The soluble P-type ATPase from Nautiliaceae posed a problem of mixed chemistry. The site chosen on it interleaves hydrophobic side chains with charged residues and exposed backbone, and a binder has to cover the former without stranding the polar groups. The starting design was a 66-residue minibinder that laid two helices against this surface.

Target sequence: MKLEIQNVGTIEIKNIVLDFNGTIAKDGRVYEEIKDKIIKLAKNFDIYVLTSDTHGNAKKELSELPVKLQILKTSNHTEEKKEFVENLKNTFAVGNGSNDSLMLKVADIGVCVINDEGVSSKSIINCDILCKSIIDALNLLEYPKRIVATLRG

Starting binder: SDPLIDRLEALAEELVAAIRDVLQNGGEGSGERLDALVRAFNATKAEQRPEVRAARRERRERREQQ

This is the structural model for those sequences.
């Protein structure tokens, strides 16, 4: 997907990077209402979910979804998420916690979501777009004129 | 200090407070304030975005040349 945005230039998105807990999941469970959107988006994007998955719960929960699970291996998740997003390129990244703040800053489009679990002020400040819910965030990719309208000055 | 950054930080503080109010008070009457703050934040962020994008392109280009 290529976007031309006045005063910003061309942005190309090929990859979606999602944090797990607090972003697409509550209490280890993916929000039911986003599963069909993930399936639809996976037809045009490579979708990655970042998690520590200490107890294998994320792998089980995501097993039926067309996503690539990226297990965080270090004790510094904030830096690890940032490096993953930087190296992947052409990235739409979504998060809400303080350990998402750097990946949102370096993504081609960083989206911070509030949901119903709260949100880090660092991720709010570092994002390009703030959304009230994960559904609103994923809808940006389904209706990309909303991205253009939000990002142009 | 950059006045745009100061405005973004002030809006972020108001957003955190508004989110806390929605979560504590059931959300219906205070949802309109949260909506307005989200719109104001995104509009204010758009003023910063050309400089942010230029810095991201420059950093990415330097890494790819290594």
């Amino acid at each position: 997907m290529k976007l031309e945005i006045q005063n910003v230039g061309t942005i190309e998105i090929k990859n979606i990077v999602l944090d797990f807990n607090g972003t697409i999941a509550k209490d280890g469970r993916v929000y039911e209402e986003i599963k069909d959107k993930i399936i639809k988006l996976a037809k045009n994007f490579d979708i990655y979910v970042l998690t520590s998955d200490t107890h294998g719960n994320a792998k089980k929960e995501l097993s039926e979804l067309p996503v690539k699970l990226q297990i965080l291996k270090t004790s510094n998740h904030t830096e690890e998420k940032k490096e993953f997003v930087e190296n992947l390129k052409n990235t739409f990244a979504v998060g809400n916690g303080s350990n998402d703040s750097l990946m949102l800053k370096v993504a081609d489009i960083g989206v911070c979501v509030i949901n119903d679990e709260g949100v880090s002020s660092k991720s709010i400040i570092n994002c390009d777009i703030l959304c009230k819910s994960i559904i609103d965030a994923l809808n940006l990719l389904e209706y990309p004129k909303r991205i253009v309208a939000t990002l142009r000055g | 200090s950059d006045p745009l950054i100061d405005r973004l930080e002030a809006l972020a503080e108001e957003l955190v407070a508004a989110i806390r109010d929605v979560l504590q008070n059931g959300g219906e009457g205070s949802g309109e304030r949260l909506d307005a703050l989200v719109r104001a934040f995104n509009a204010t962020k758009a003023e910063q975005r050309p400089e942010v994008r230029a810095a991201r392109r420059e950093r990415r280009e330097r890494r790819e040349q290594q």

All structures here were computed, as was every effect on binding; none came from an experiment. Each mutant was compared with the template, the best design up to that point. Mutated positions always belong to the binder.

## Mutant 1: positions 42 and 53

The first mutant combined N to Q at position 42 with R to F at position 53. N42 had hydrogen-bonded to the backbone of target L130 and touched target T150, while R53 lay against target V8 and I11. The computed verdict was beneficial, and this became the template. Q42 only grazed the surface, whereas F53 kept both hydrophobic neighbours and added target D128. A ring plausibly suited that patch better than a charge, but the two mutations shared the credit.

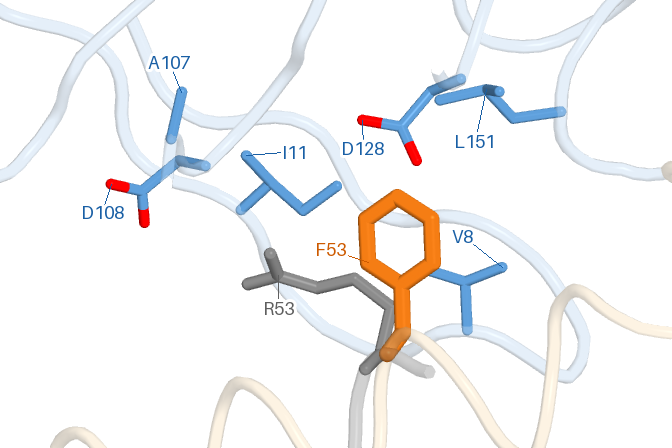
R to F at position 53 near target V8, I11 and D128, with the old side chain gray, the new one orange and target residues blue. Throughout, dashed lines are the polar contacts of just the one model drawn; a bond that most other predictions lack is treated as absent in the text.

## Mutant 2: position 53

F to A at position 53 removed the ring from target V8, I11 and D128. The mutant was predicted to bind about as well as the template, which stayed. A53 reached only target V8, while binder R49 gained a hydrogen bond to the backbone of target D128. Apparently the ring was dispensable in this setting.

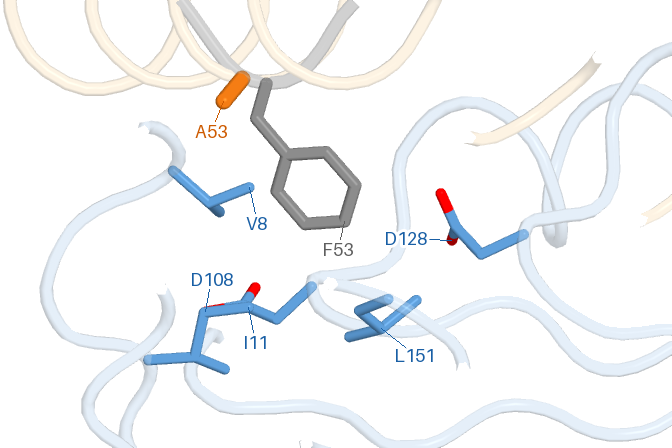
F to A at position 53, with target V8, I11 and D128.

## Mutant 3: positions 52 and 53

V to A at position 52 accompanied F to W at position 53. V52 had just brushed target D128, beside the patch covered by F53. My read of the prediction was a probable loss in affinity, and both were dropped. A52 made no lasting contact. W53 additionally reached target L151, but binder R49 left target V8 and binder R56 lost its bond to the backbone of target A107. The indole may have crowded its neighbours, though it was not tested alone.

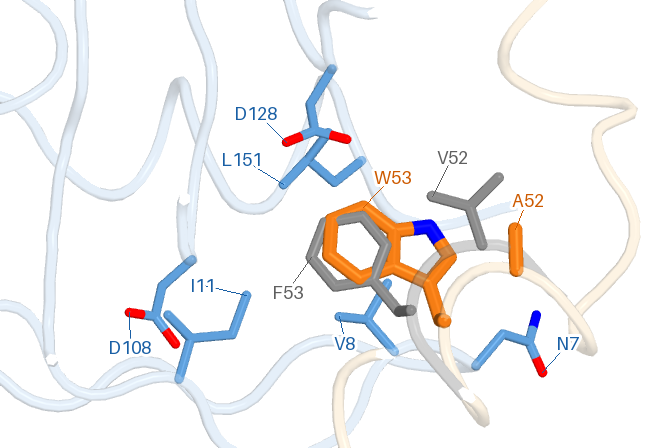
F to W at position 53 and V to A at position 52, with target V8, I11, D128 and L151.

## Mutant 4: position 42

Q to L at position 42 replaced an amide that skimmed target D128, I129, L130 and T150. It was predicted to be neutral for binding and was not kept. L42 found no stable partner, suggesting that extra hydrophobicity had little to work with here.

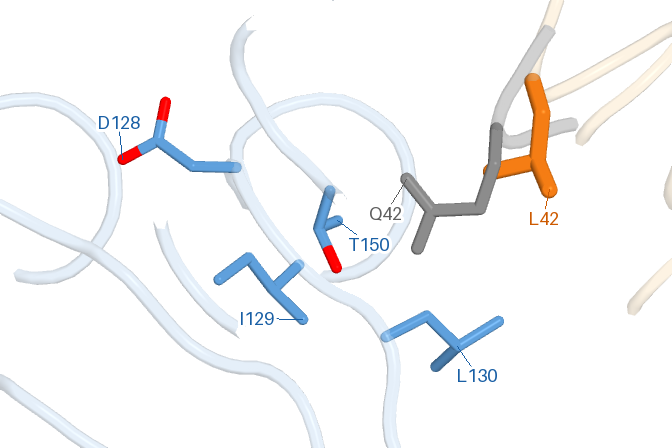
Q to L at position 42, with target D128, I129, L130 and T150.

## Mutant 5: position 16

V to M at position 16 lengthened a first-helix side chain that rested on target S121. The calculation judged it beneficial, and it entered the template. M16 retained that contact and extended to target V119. Although a few contacts elsewhere were lost, the flexible methionine probably helped by covering a hydrophobic loop residue beyond valine's reach.

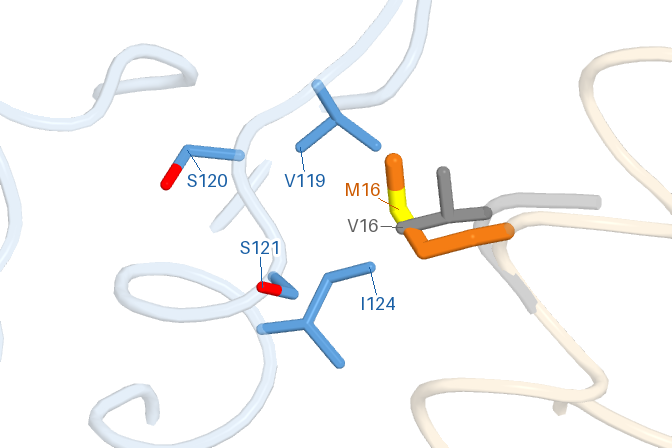
V to M at position 16, with target V119 and S121.

## Mutant 6: positions 15 and 50

Next came L to M at position 15 and P to G at position 50. L15 had sat against target I124 and L130, and P50 had grazed target N7. The mutant was expected to bind less avidly than the template and was discarded. M15 touched only target L130, while G50 stayed marginal. Poorer packing or a floppier helix could each have been responsible.

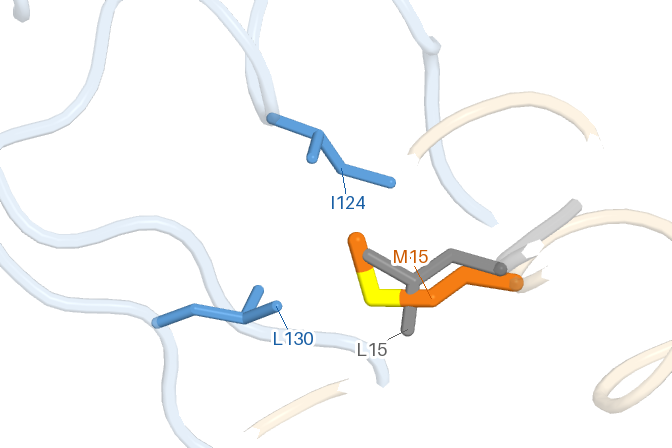
L to M at position 15, with target I124 and L130.

## Mutant 7: positions 35 and 63

This mutant paired D to E at position 35 with R to E at position 63. D35 had formed a salt bridge with target K132; R63 had bridged to target E83 and E86 and hydrogen-bonded to target N87. The prediction read as a large loss in affinity, so the template stood. E35 preserved its salt bridge, but E63 lost the whole network and merely brushed target K89. Reversing the charge opposite an acidic helix was the likelier cause.

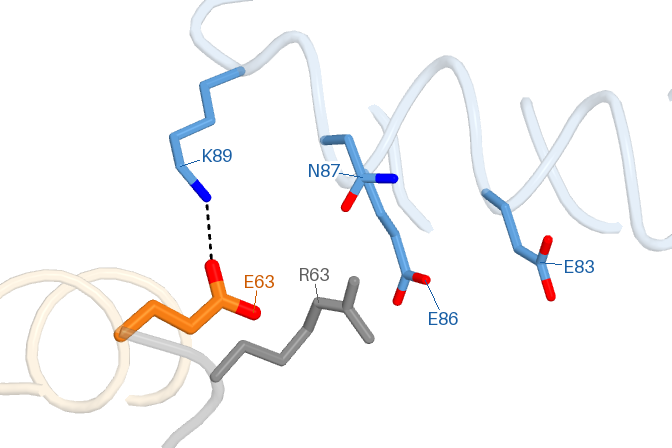
R to E at position 63, with target E83, E86, N87 and K89.

## Mutant 8: positions 41 and 60

F to A at position 41 came with R to N at position 60. F41 had leaned on target I124, and R60 had paired with target D108. Together they were predicted to be detrimental, and neither was retained. A41 lost touch with the target, and N60 offered target D108 a hydrogen bond in place of a salt bridge. Either sacrifice could have explained the result.

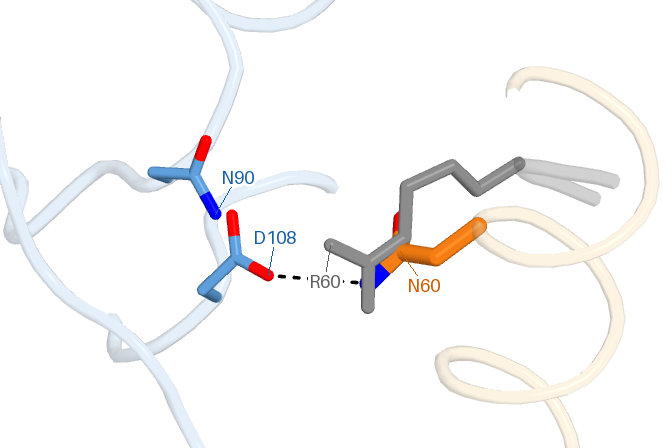
R to N at position 60, with target N90 and D108.

## Mutant 9: positions 49 and 53

Here the mutations were R to F at position 49 and F to Y at position 53. R49 had touched target V8 and L151 and hydrogen-bonded to the backbone of target D128, T150 and L151; F53 still covered target V8, I11 and D128. The computed verdict was strongly beneficial, giving a new template. F49 settled among target V8, I11, D128 and L151, and Y53 stayed on target V8 and I11 while hydrogen-bonding to target D108. Binder Q42 also bonded to the backbone of target D128. Burying this largely hydrophobic patch seemed to be worth more than the arginine's hydrogen bonds.

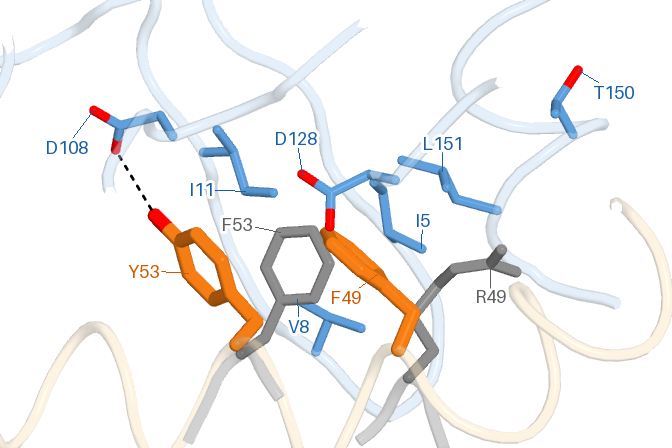
R to F at position 49 and F to Y at position 53, with target V8, I11, D108, D128 and L151.

## Mutant 10: positions 9 and 45

E to P at position 9 was combined with K to F at position 45. E9 had hardly met target I125, whereas K45 donated hydrogen bonds to the backbone of target I125 and C127. The mutant was predicted to bind far less avidly and was set aside. P9 made no persistent contact, and F45 lay against target C127 and D128 with no side-chain donor for the carbonyls. Proline may also have disturbed the first helix, leaving two suspects.

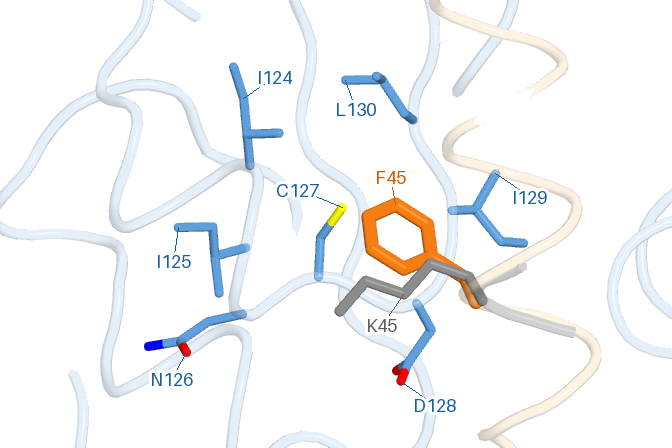
K to F at position 45, with target I125, C127 and D128.

## Mutant 11: position 53

Y to F at position 53 removed the hydroxyl that bonded to target D108. My read of the model was probably no real difference in affinity, and tyrosine stayed. F53 touched target V8, I11, D128 and L151, while binder F49 withdrew from the first two. Since this mutant differed from the previous template only at position 49, it pointed to F49 as the main source of the predicted gain in mutant 9.

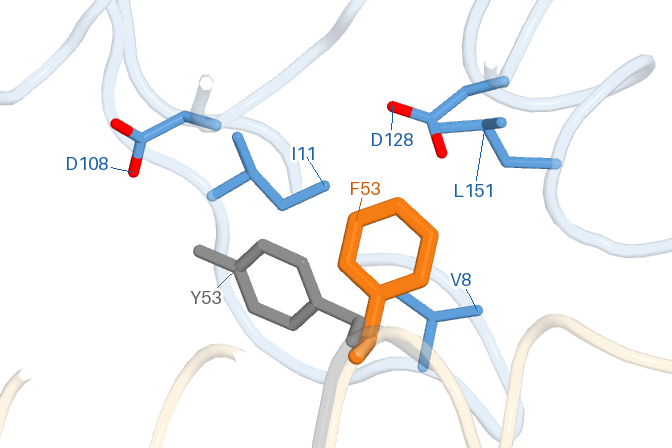
Y to F at position 53, with target V8, I11, D108, D128 and L151.

## Mutant 12: position 45

K to V at position 45, on its own, replaced the amine bonded to the backbone of target I125 and C127. It was predicted to be severely detrimental and was not carried forward. V45 had no steady partner, the binder shifted, and binder L15 and F41 both came off target L130. With the phenylalanine result, this suggested that lysine anchored the pose by capping carbonyls at the end of a target helix, which neither hydrocarbon side chain could do.

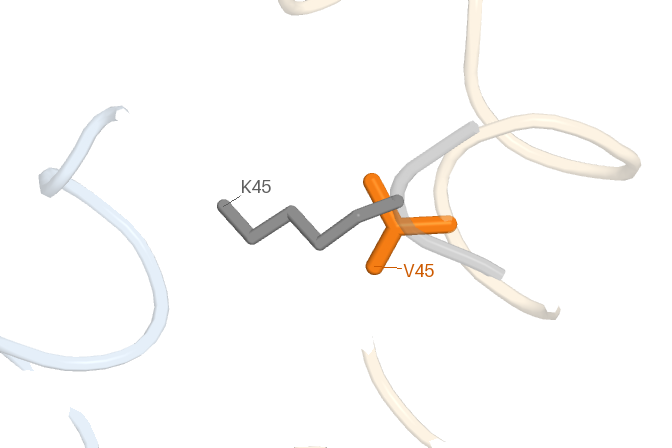
K to V at position 45, with the old binder laid onto the new pose.

## Mutant 13: position 38

V to I at position 38 enlarged a residue in glancing contact with target L130 and K132. The computed effect was inconsequential, so valine remained. I38 rested against target K132, but binder D35 lost its packing there, perhaps an even trade.

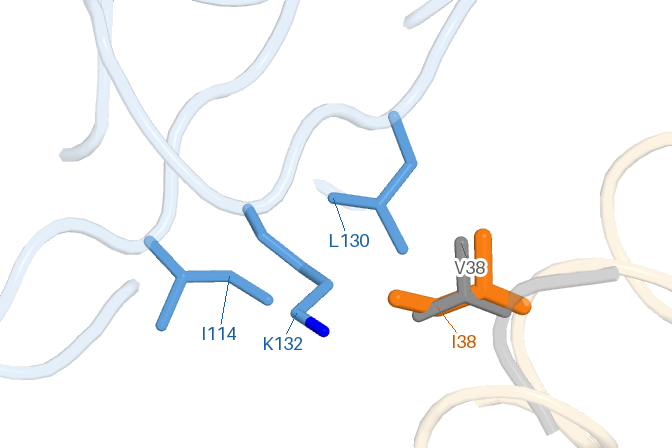
V to I at position 38, with target I114, L130 and K132.

## Mutant 14: positions 41 and 63

F to L at position 41 was tried with R to E at position 63. F41 had covered target I124 and L130, and R63 had engaged target E83, E86 and N87. The mutant was expected to bind less avidly, and the template was unchanged. L41 kept both partners, while E63 put its negative charge near target E86. The charge reversal again looked responsible, although it was never isolated.

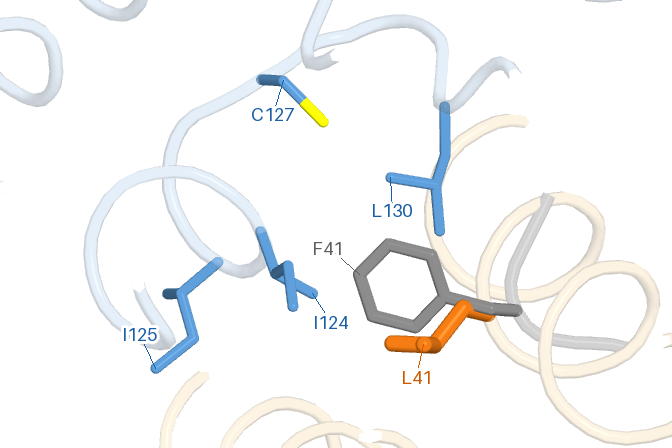
F to L at position 41, with target I124 and L130.

## Mutant 15: positions 8 and 42

L to V at position 8 joined Q to A at position 42. L8 had grazed target I125; Q42 by now bonded to the backbone of target D128 and L130 and touched target I129 and T150. I read the prediction as no real change in affinity, and neither was adopted. V8 of the binder sat against target I125, and A42 only brushed target T150. The glutamine's bonds seemed expendable, unless the new packing offset their loss.

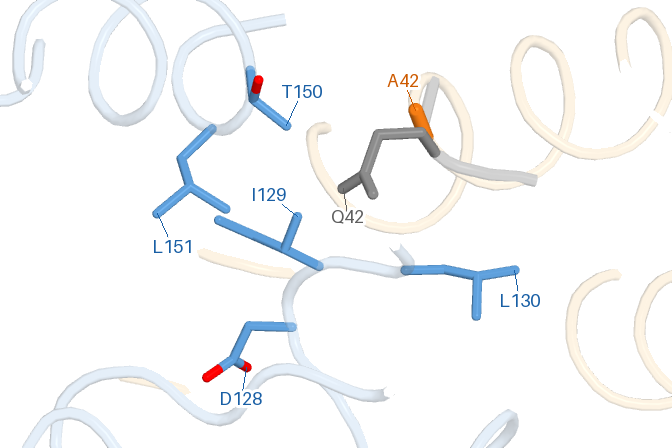
Q to A at position 42, with target D128, I129, L130 and T150.

## Mutant 16: positions 50 and 56

P to H at position 50 was paired with R to V at position 56. P50 had rested on target N7 and V8. R56 had bonded to the backbone of target K105, A107 and D108, touched target V106 and formed a salt bridge with target D128. The pair was predicted to be highly detrimental and was dropped. H50 gained bonds to the backbone of target L151 and R152, but V56 held nothing, and binder Y53 lost target D108. Dismantling the arginine's network was the most plausible cause.

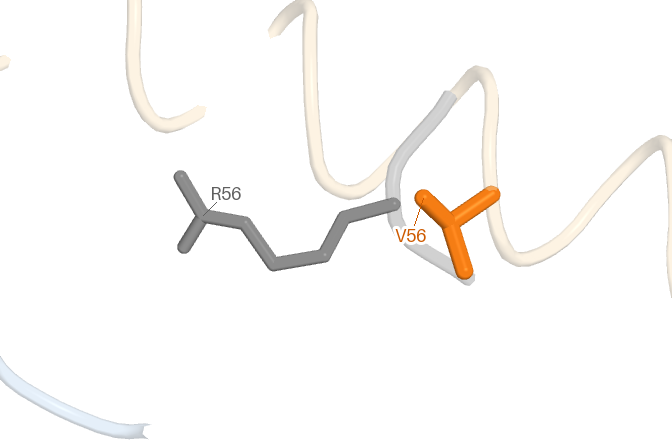
R to V at position 56, with the old binder laid onto the new pose.

## What this target wants

The best design overall was mutant 9, carrying M16, Q42, F49 and Y53. It had a confidently modelled interface and was predicted to bind far better than the starting design.

Final binder: SDPLIDRLEALAEELMAAIRDVLQNGGEGSGERLDALVRAFQATKAEQFPEVYAARRERRERREQQ

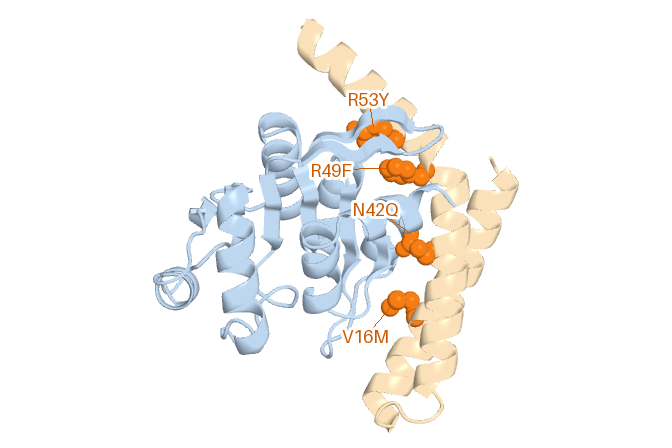
The final complex, with the target pale blue, the binder pale orange and side chains that differ from the start as orange spheres.

The predictions favored an aromatic ring at binder position 49 over target V8, I11 and L151, with phenylalanine or tyrosine beside it at 53. They favored methionine at 16, reaching target V119, and, less conclusively, hydrophobic residues at 15 and 41 against target L130 and I124. Positions 38 and 42 tolerated the substitutions tried.

Around those patches, the predictions favored long, positively charged donors. The clearest case was binder K45, on the carbonyls of target I125 and C127. Paired mutations also supported binder R56 at the backbone of target K105, A107 and D108, binder R63 facing target E83 and E86, and more tentatively binder R60 at target D108. The changes to avoid were hydrophobic replacements at 45 or 56, an acid at 63, and possibly tryptophan at 53 or helix-disrupting residues at 9 and 50.